Interviewer: The target is a conserved euryarchaeal protein from Thermoprotei: MVQPRVEGTGFGYIVINGACYEYDVVIYPDGTVARRPKYLSSSRKNVYGHTPLSRREAEHILSKAGQVDYIVIGTGQYGALPVEDDAKELFSARAKLVLKPTRQAIEEYNRLAGEGHRVLAVFHVTC

The starting nanobody, numbered sequentially like the target, is: EVQLVESGGGVVQPGGSLRLSCVASRIAVSDSAWAWYRQTPGNQRDWLATISRGGLTAYADSVKGRFTVSRDNAKNTVYLQMNSLRPEDTALYYCRDNKYGYWGQGTLVTVSS

Predicted complex (target, then binder):
């Protein structure tokens, strides 16, 4: 099981193993790239004015992740994605958490996956 | 040295229940997050459930609704309540602390068909 390499990103997109995704993605330790299940956080939007990464979303992502050594969360090109405290708590309880703006998070993801660690990654590609 | 001892495994019929215990020494259960894993021969360990330091829980899809992780800080013990057991739940079950990364020796659960 070889995890893909993130080759680039810009506002609103991310390039992974040659494919361009124009939405937020989850990269699973098994190499699967999926759309972030953002709809699971929509009930929390009123709290922030933006859809955060909520506990409900975190539970769903974690339920599908299998064995994970690191969790890497890219919080947007400007680091503006709110990640709720209980979501962070669940992620940190599951694995070592890296929480950074998306370009920096990508560098950590590529390094950790390239070293053979099993990485669960979530990349927010806008703000 | 931190030591984790799992117990409560055994042989049970499909549809049955077991409660696994993980007794910790030299680490307070309240100071870490804890997880349960299982392993079948020739495979990597599969994550099943986590309880965070603050008491939040999360579950793998394969066990959600059937397994419940909990802890008793006074007994320094982490539990896994397993209900509606199936033959595919047959495995060696481990607890793990997330602060130091120690593993227990495991406890065997066999669900006979």
């Amino acid at each position: 099981m070889v995890q893909p390499r993130v080759e680039g990103t810009g506002f609103g997109y991310i390039v992974i193993n040659g494919a361009c995704y124009e939405y937020d993605v989850v990269i699973y330790p098994d190499g699967t790239v999926a759309r972030r299940p953002k709809y699971l956080s929509s009930s929390r939007k009123n709290v922030y004015g933006h859809t955060p990464l909520s506990r409900r979303e975190a539970e769903h992502i974690l339920s599908k992740a299998g064995q994970v050594d690191y969790i890497v969360i890219g919080t947007g090109q400007y680091g503006a994605l709110p990640v709720e405290d209980d979501a962070k708590e669940l992620f940190s309880a599951r694995a070592k958490l890296v929480l950074k703006p998306t370009r920096q998070a990508i560098e950590e993801y590529n390094r950790l996956a390239g070293e053979g660690h099993r990485v669960l990654a979530v990349f927010h590609v806008t703000c | 040295e931190v030591q984790l001892v799992e117990s409560g495994g055994g042989v049970v019929q499909p549809g049955g229940s077991l409660r696994l215990s993980c007794v910790a020494s030299r680490i307070a259960v309240s100071d870490s997050a804890w997880a349960w894993y299982r392993q079948t021969p020739g495979n990597q360990r599969d994550w099943l459930a986590t309880i965070s330091r603050g008491g939040l829980t999360a579950y793998a899809d394969s066990v959600k609704g059937r397994f419940t992780v909990s802890r008793d800080n006074a007994k320094n013990t982490v539990y896994l309540q397993m209900n509606s057991l199936r033959p595919e739940d047959t495995a060696l079950y481990y607890c793990r602390d997330n602060k130091y990364g120690y593993w227990g020796q495991g406890t065997l659960v066999t669900v006979s068909s």

Designer: All structures and binding effects here are computed, not measured.

Interviewer: If I introduce A33P in CDR1, does predicted binding go down?

Designer: No, it goes up. Proline rests against the target's A93 as alanine did, while the binder's N98 loses a hydrogen bond to the backbone of target S92. The contacts don't explain the gain, though proline may stiffen the loop. A33P is carried forward.

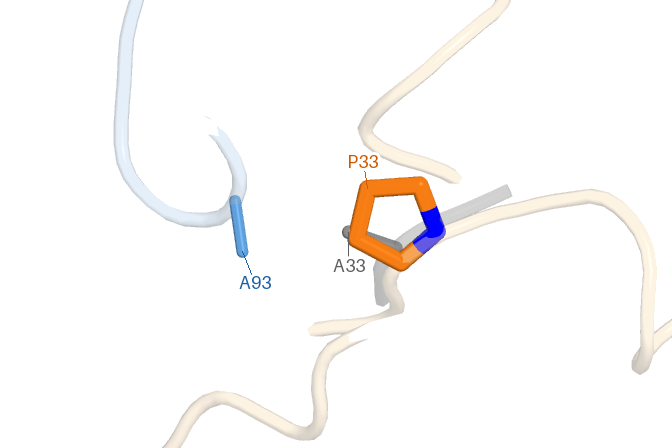
A33P beside the target's A93, with the old side chain gray, the new one orange and the target's residues blue. Only one of the repeated predictions is pictured each time, with dashes for its possible hydrogen bonds; the discussion ignores those that don't recur across predictions.

Interviewer: Characterise the effect of G55V, in CDR2.

Designer: Very unfavourable: predicted binding suffers badly. Glycine only grazes the target's E89, and with valine no reliable binding arrangement emerges. A branched side chain may not suit the loop's shape here, so glycine stays.

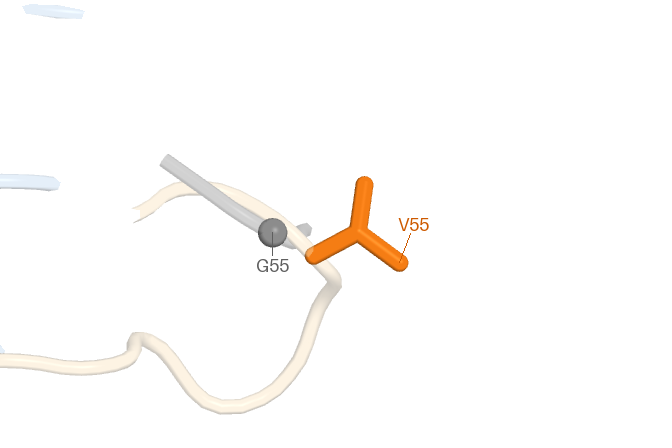
G55V, with no target residue close enough to be drawn.

Interviewer: Is the A58L variant, also in CDR2, worse at binding than the running best?

Designer: No, it's predicted to be better. Alanine hardly reaches the target's L90, whereas leucine nestles against E59, L62, L90 and R94, probably filling a hydrophobic patch between the target's helices. The binder's W47 also gains contact with target S63, although D61 loses its backbone hydrogen bond to that residue. A58L is kept.

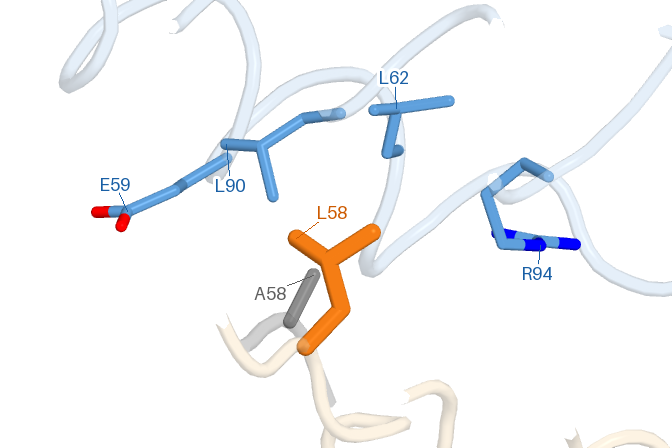
A58L with the target's E59, L62, L90 and R94.

Interviewer: Would you expect L58E to destabilise the complex?

Designer: Yes, the complex is likely much less stable. Of leucine's four target partners, glutamate keeps only L62. It probably fares badly because it brings a negative charge into a greasy patch beside the target's acidic E59. A new contact between binder Y37 and target Q67 doesn't compensate, and leucine stays.

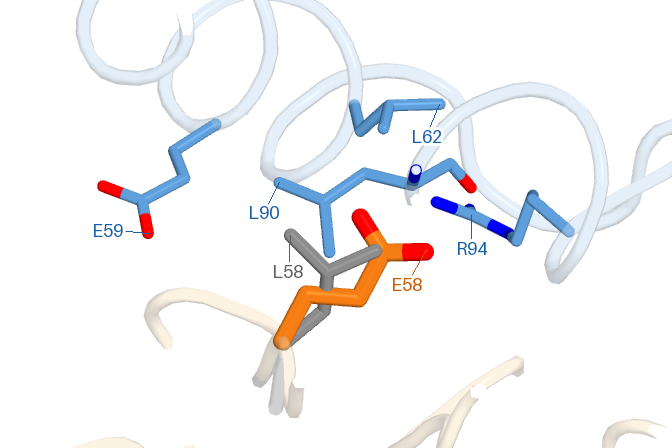
L58E with the target's E59, L62, L90 and R94.

Interviewer: True or false: with T50D/G55A in CDR2, the binder no longer binds as well as the running best.

Designer: False; it's predicted to bind better now. Threonine lay against the target's A93 and R94, while aspartate forms a salt bridge with R94. A55 skims target E89, as glycine did. Elsewhere, the binder's Y37, W47 and R96 gain contacts with the target's loop at Q67, G66 and V68 respectively, while W47 lets go of target S63 and L58 of target L90 and R94. Neither mutation can take the credit alone, and both are carried forward.

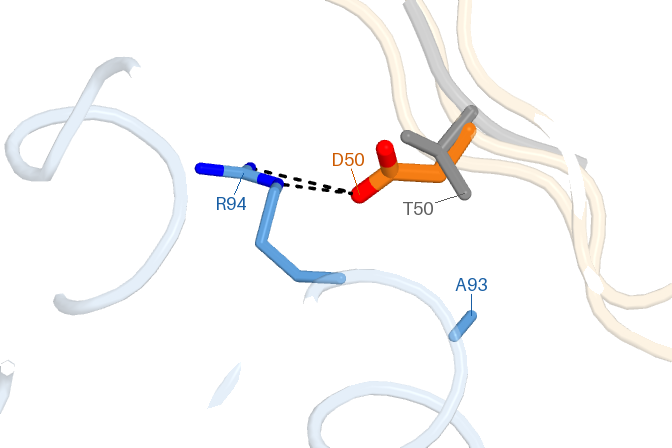
T50D with the target's A93 and R94.

Interviewer: Does R53G, in CDR2, improve complementarity with the target?

Designer: No, predicted binding is essentially unchanged. Arginine has no lasting contact with the target, and glycine merely brushes its E89. The binder's N98 picks up some packing against target A93, but the side chain at 53 seems to matter little. The running best keeps arginine.

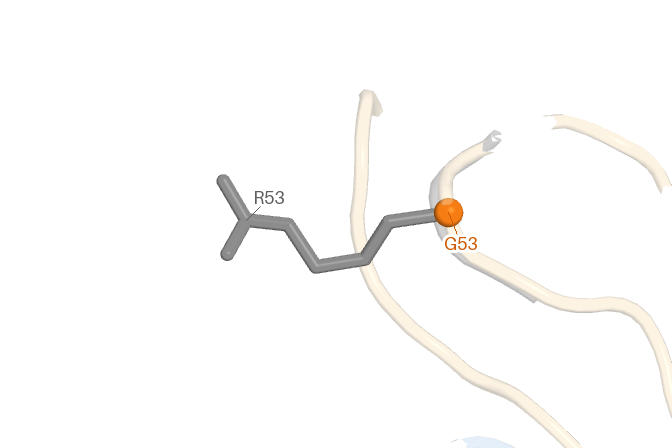
R53G, with no target residue near enough to be shown.

Interviewer: If I introduce R96E in CDR3, does predicted binding go down?

Designer: Yes, it drops sharply. Arginine hydrogen-bonds to the backbone of the target's V68 and forms a salt bridge with its D69. With glutamate, no dependable complex is predicted, plausibly because the reversed charge repels D69. Arginine stays.

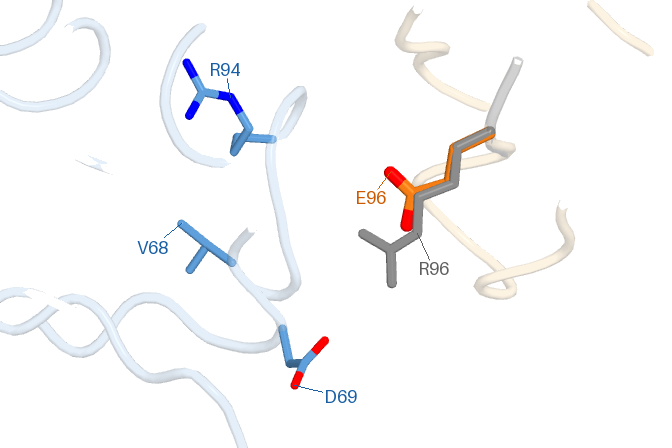
R96E laid onto the earlier design's pose, with the target's V68, D69 and R94.

Interviewer: What is the effect of G54A/L58D, both in CDR2?

Designer: Strongly unfavourable: predicted binding suffers, with no convincing pose left. G54 made a backbone hydrogen bond to the target's E89, and L58 sat against its E59 and L62. Aspartate may repeat glutamate's problem at 58, and alanine may strain the loop, but their effects can't be separated. Neither is kept.

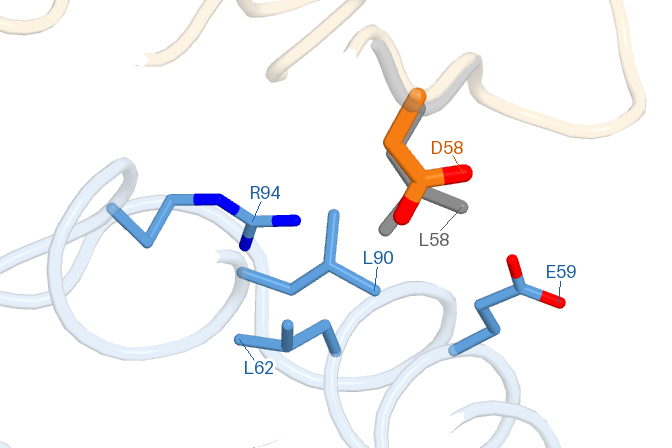
L58D laid onto the earlier design's pose, with the target's E59, L62, L90 and R94.

Interviewer: Is the L56K variant, in CDR2, worse at binding than the running best?

Designer: Yes, far worse in the prediction. Leucine packs against the target's R55, E89 and L90. With lysine, the binder adopts a different pose, and residue 56 meets target F11 instead. I infer that the original site prefers a hydrophobic side chain to a charged one, despite the acids nearby. Leucine stays.

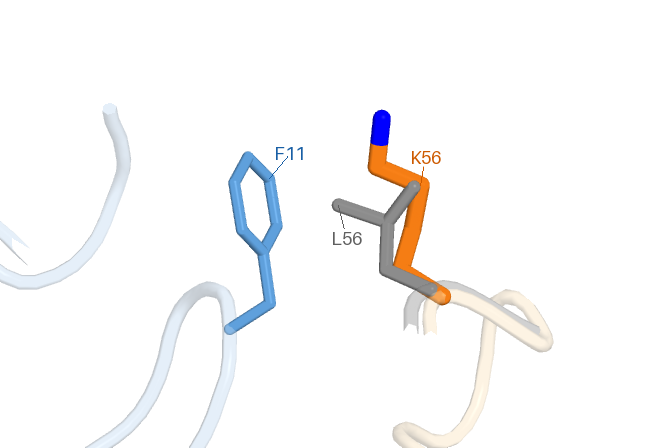
L56K with the target's F11, the old binder laid onto the new pose.

Interviewer: Would you expect L58V to destabilise the complex?

Designer: No, the complex is likely stabilised. Leucine was touching only the target's E59 and L62; valine keeps both and adds S63 and L90, so a compact hydrophobic group seems to sit better here. Binder W47 regains target S63, and binder D61 forms a salt bridge with target K64.

Meanwhile, the binder's N98 stops packing against target R94, and R96 loses its bonds to target V68 and D69. Those bonds therefore look dispensable, which fits repulsion as the trouble with R96E. L58V joins the running best.

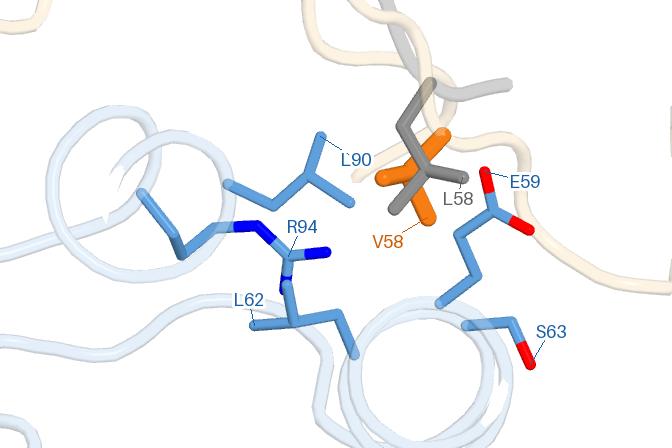
L58V with the target's E59, L62, S63, L90 and R94.

Interviewer: True or false: with D50G, the binder no longer binds as well as the running best.

Designer: False; it's predicted to bind about as well. The salt bridge to target R94 disappears, glycine scarcely reaches target A93, and the pose shifts. Binder P33 moves from target A93 to S92, and Y37 trades target Q67 for a hydrogen bond to the backbone of V68. Binder Q44 meets target R118, while W47 loses target S63. The new contacts may offset the losses, so the salt bridge appears replaceable. Aspartate stays.

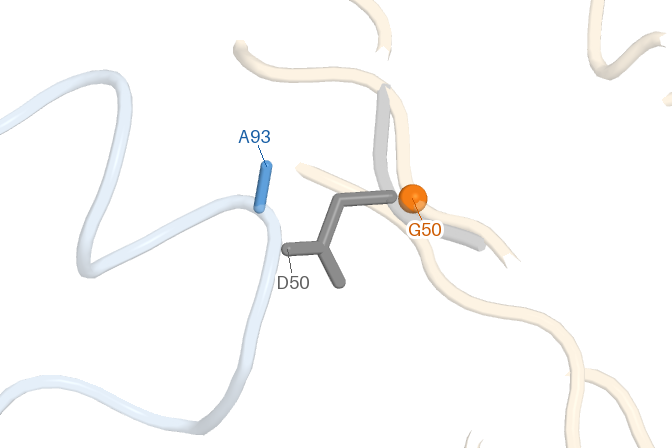
D50G with the target's A93, the old binder laid onto the new pose.

Interviewer: Does T57M, in CDR2, improve complementarity?

Designer: No, predicted binding stays about the same. Threonine and methionine both make only glancing contact with the target's E59 and L90, so the extra length apparently finds nothing to grip. Threonine stays.

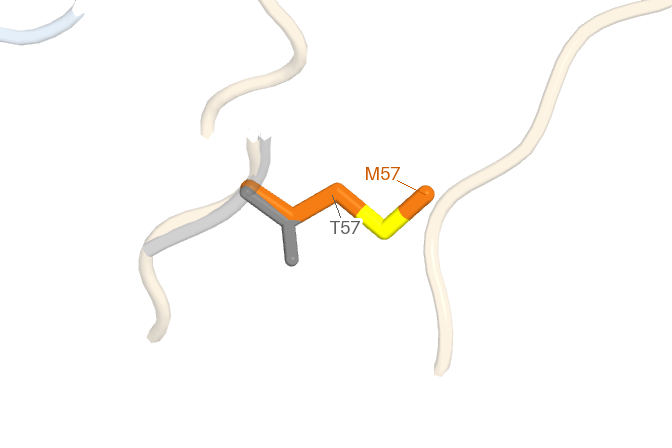
T57M, with no target residue within drawing distance.

Interviewer: If I introduce L56W/V58L, does predicted binding go down?

Designer: Yes, it drops steeply. At 56, tryptophan keeps the target's D86 and E89 and adds R55, but loses L90. At 58, leucine keeps target E59 and L62 but gives up S63 and L90. The binder's W47 and D61 lose target S63 and K64, and renewed bonds from R96 to target V68 and D69, plus one from N98 to the backbone of target R94, don't make up for it.

Leucine at 58 served in an earlier running best, so I suspect tryptophan is too bulky, though undoing L58V probably costs something too. Both mutations are discarded.

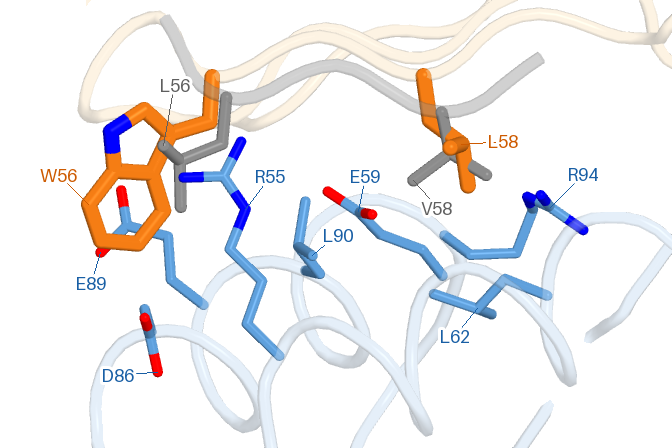
L56W/V58L with the target's R55, E59, L62, D86, E89, L90 and R94.

Interviewer: Characterise the effect of S52K, in CDR2.

Designer: Highly unfavourable: predicted binding suffers greatly. Serine tucks against the target's E89 and hydrogen-bonds to it. Lysine could in principle pair with that glutamate, yet no credible pose is found, perhaps because it is too long for the space. Serine stays.

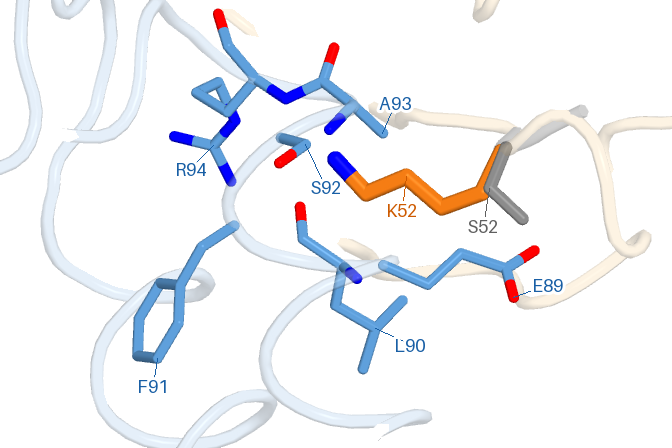
S52K laid onto the earlier design's pose, with the target's E89, L90, F91, S92, A93 and R94.

Interviewer: Is the T57I variant worse at binding than the running best?

Designer: No, they're predicted to be comparable. Like threonine, isoleucine only skirts the target's E59 and L90. As with methionine, added hydrophobicity seems to buy nothing at this peripheral position, so threonine remains.

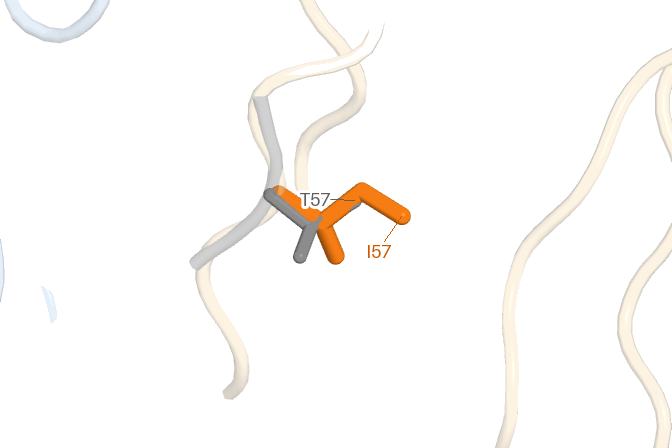
T57I, with no target residue close enough to appear.

Interviewer: Would you expect D50N/N98W, in CDR2 and CDR3, to destabilise the complex?

Designer: Yes, it is likely severely destabilised, and no trustworthy pose emerges. Asparagine can't keep D50's salt bridge to target R94, and tryptophan replaces N98, which hydrogen-bonded to the backbone of target A93. Since D50G was tolerated, crowding by tryptophan is plausible, but neither mutation is isolated. Neither is kept.

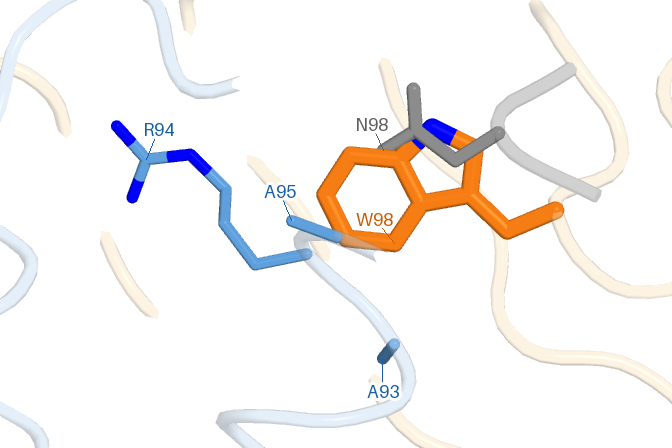
N98W with the target's A93, R94 and A95.

Interviewer: Which design comes out best overall?

Designer: The one carrying A33P/T50D/G55A/A58V relative to the start. It is predicted to bind far better than the starting nanobody, with a confidently modelled interface: EVQLVESGGGVVQPGGSLRLSCVASRIAVSDSPWAWYRQTPGNQRDWLADISRGALTVYADSVKGRFTVSRDNAKNTVYLQMNSLRPEDTALYYCRDNKYGYWGQGTLVTVSS

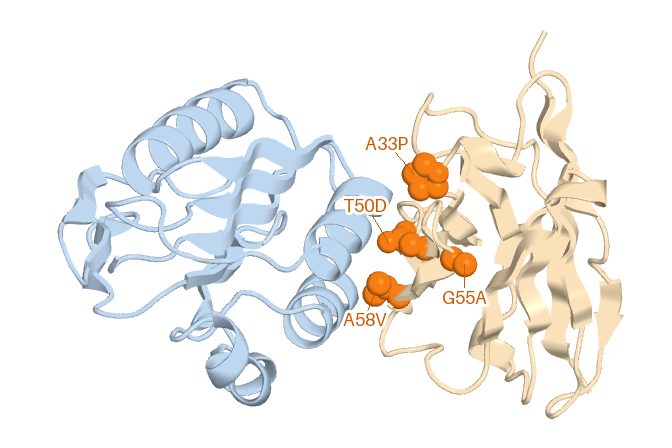
The whole final complex, with the target pale blue, the binder pale orange and the side chains that differ from the start as orange spheres.

Interviewer: What does this target want from a binder?

Designer: The predictions favour hydrophobic side chains of modest size against its helices: valine at binder position 58, against target L62 and L90, and leucine at 56, against target D86, E89 and L90. The framework's W47 and Y37 extend that surface to the target's G66 and Q67, and proline suits position 33 beside target A93.

Around this core, the favoured design keeps small S52 and G54 hydrogen-bonded to target E89, and N98 bonded to the backbone of target A93. Binder D61 pairs with target K64, and D50 with target R94, although glycine does about as well at 50. Positions 53 and 57 seem tolerant.

The predictions argue against acidic side chains at binder positions 58 and 96, lysine at 52 or 56, and valine at 55. Tryptophan at 56 or 98 and alanine at 54 are also suspect, though each appears only alongside another mutation.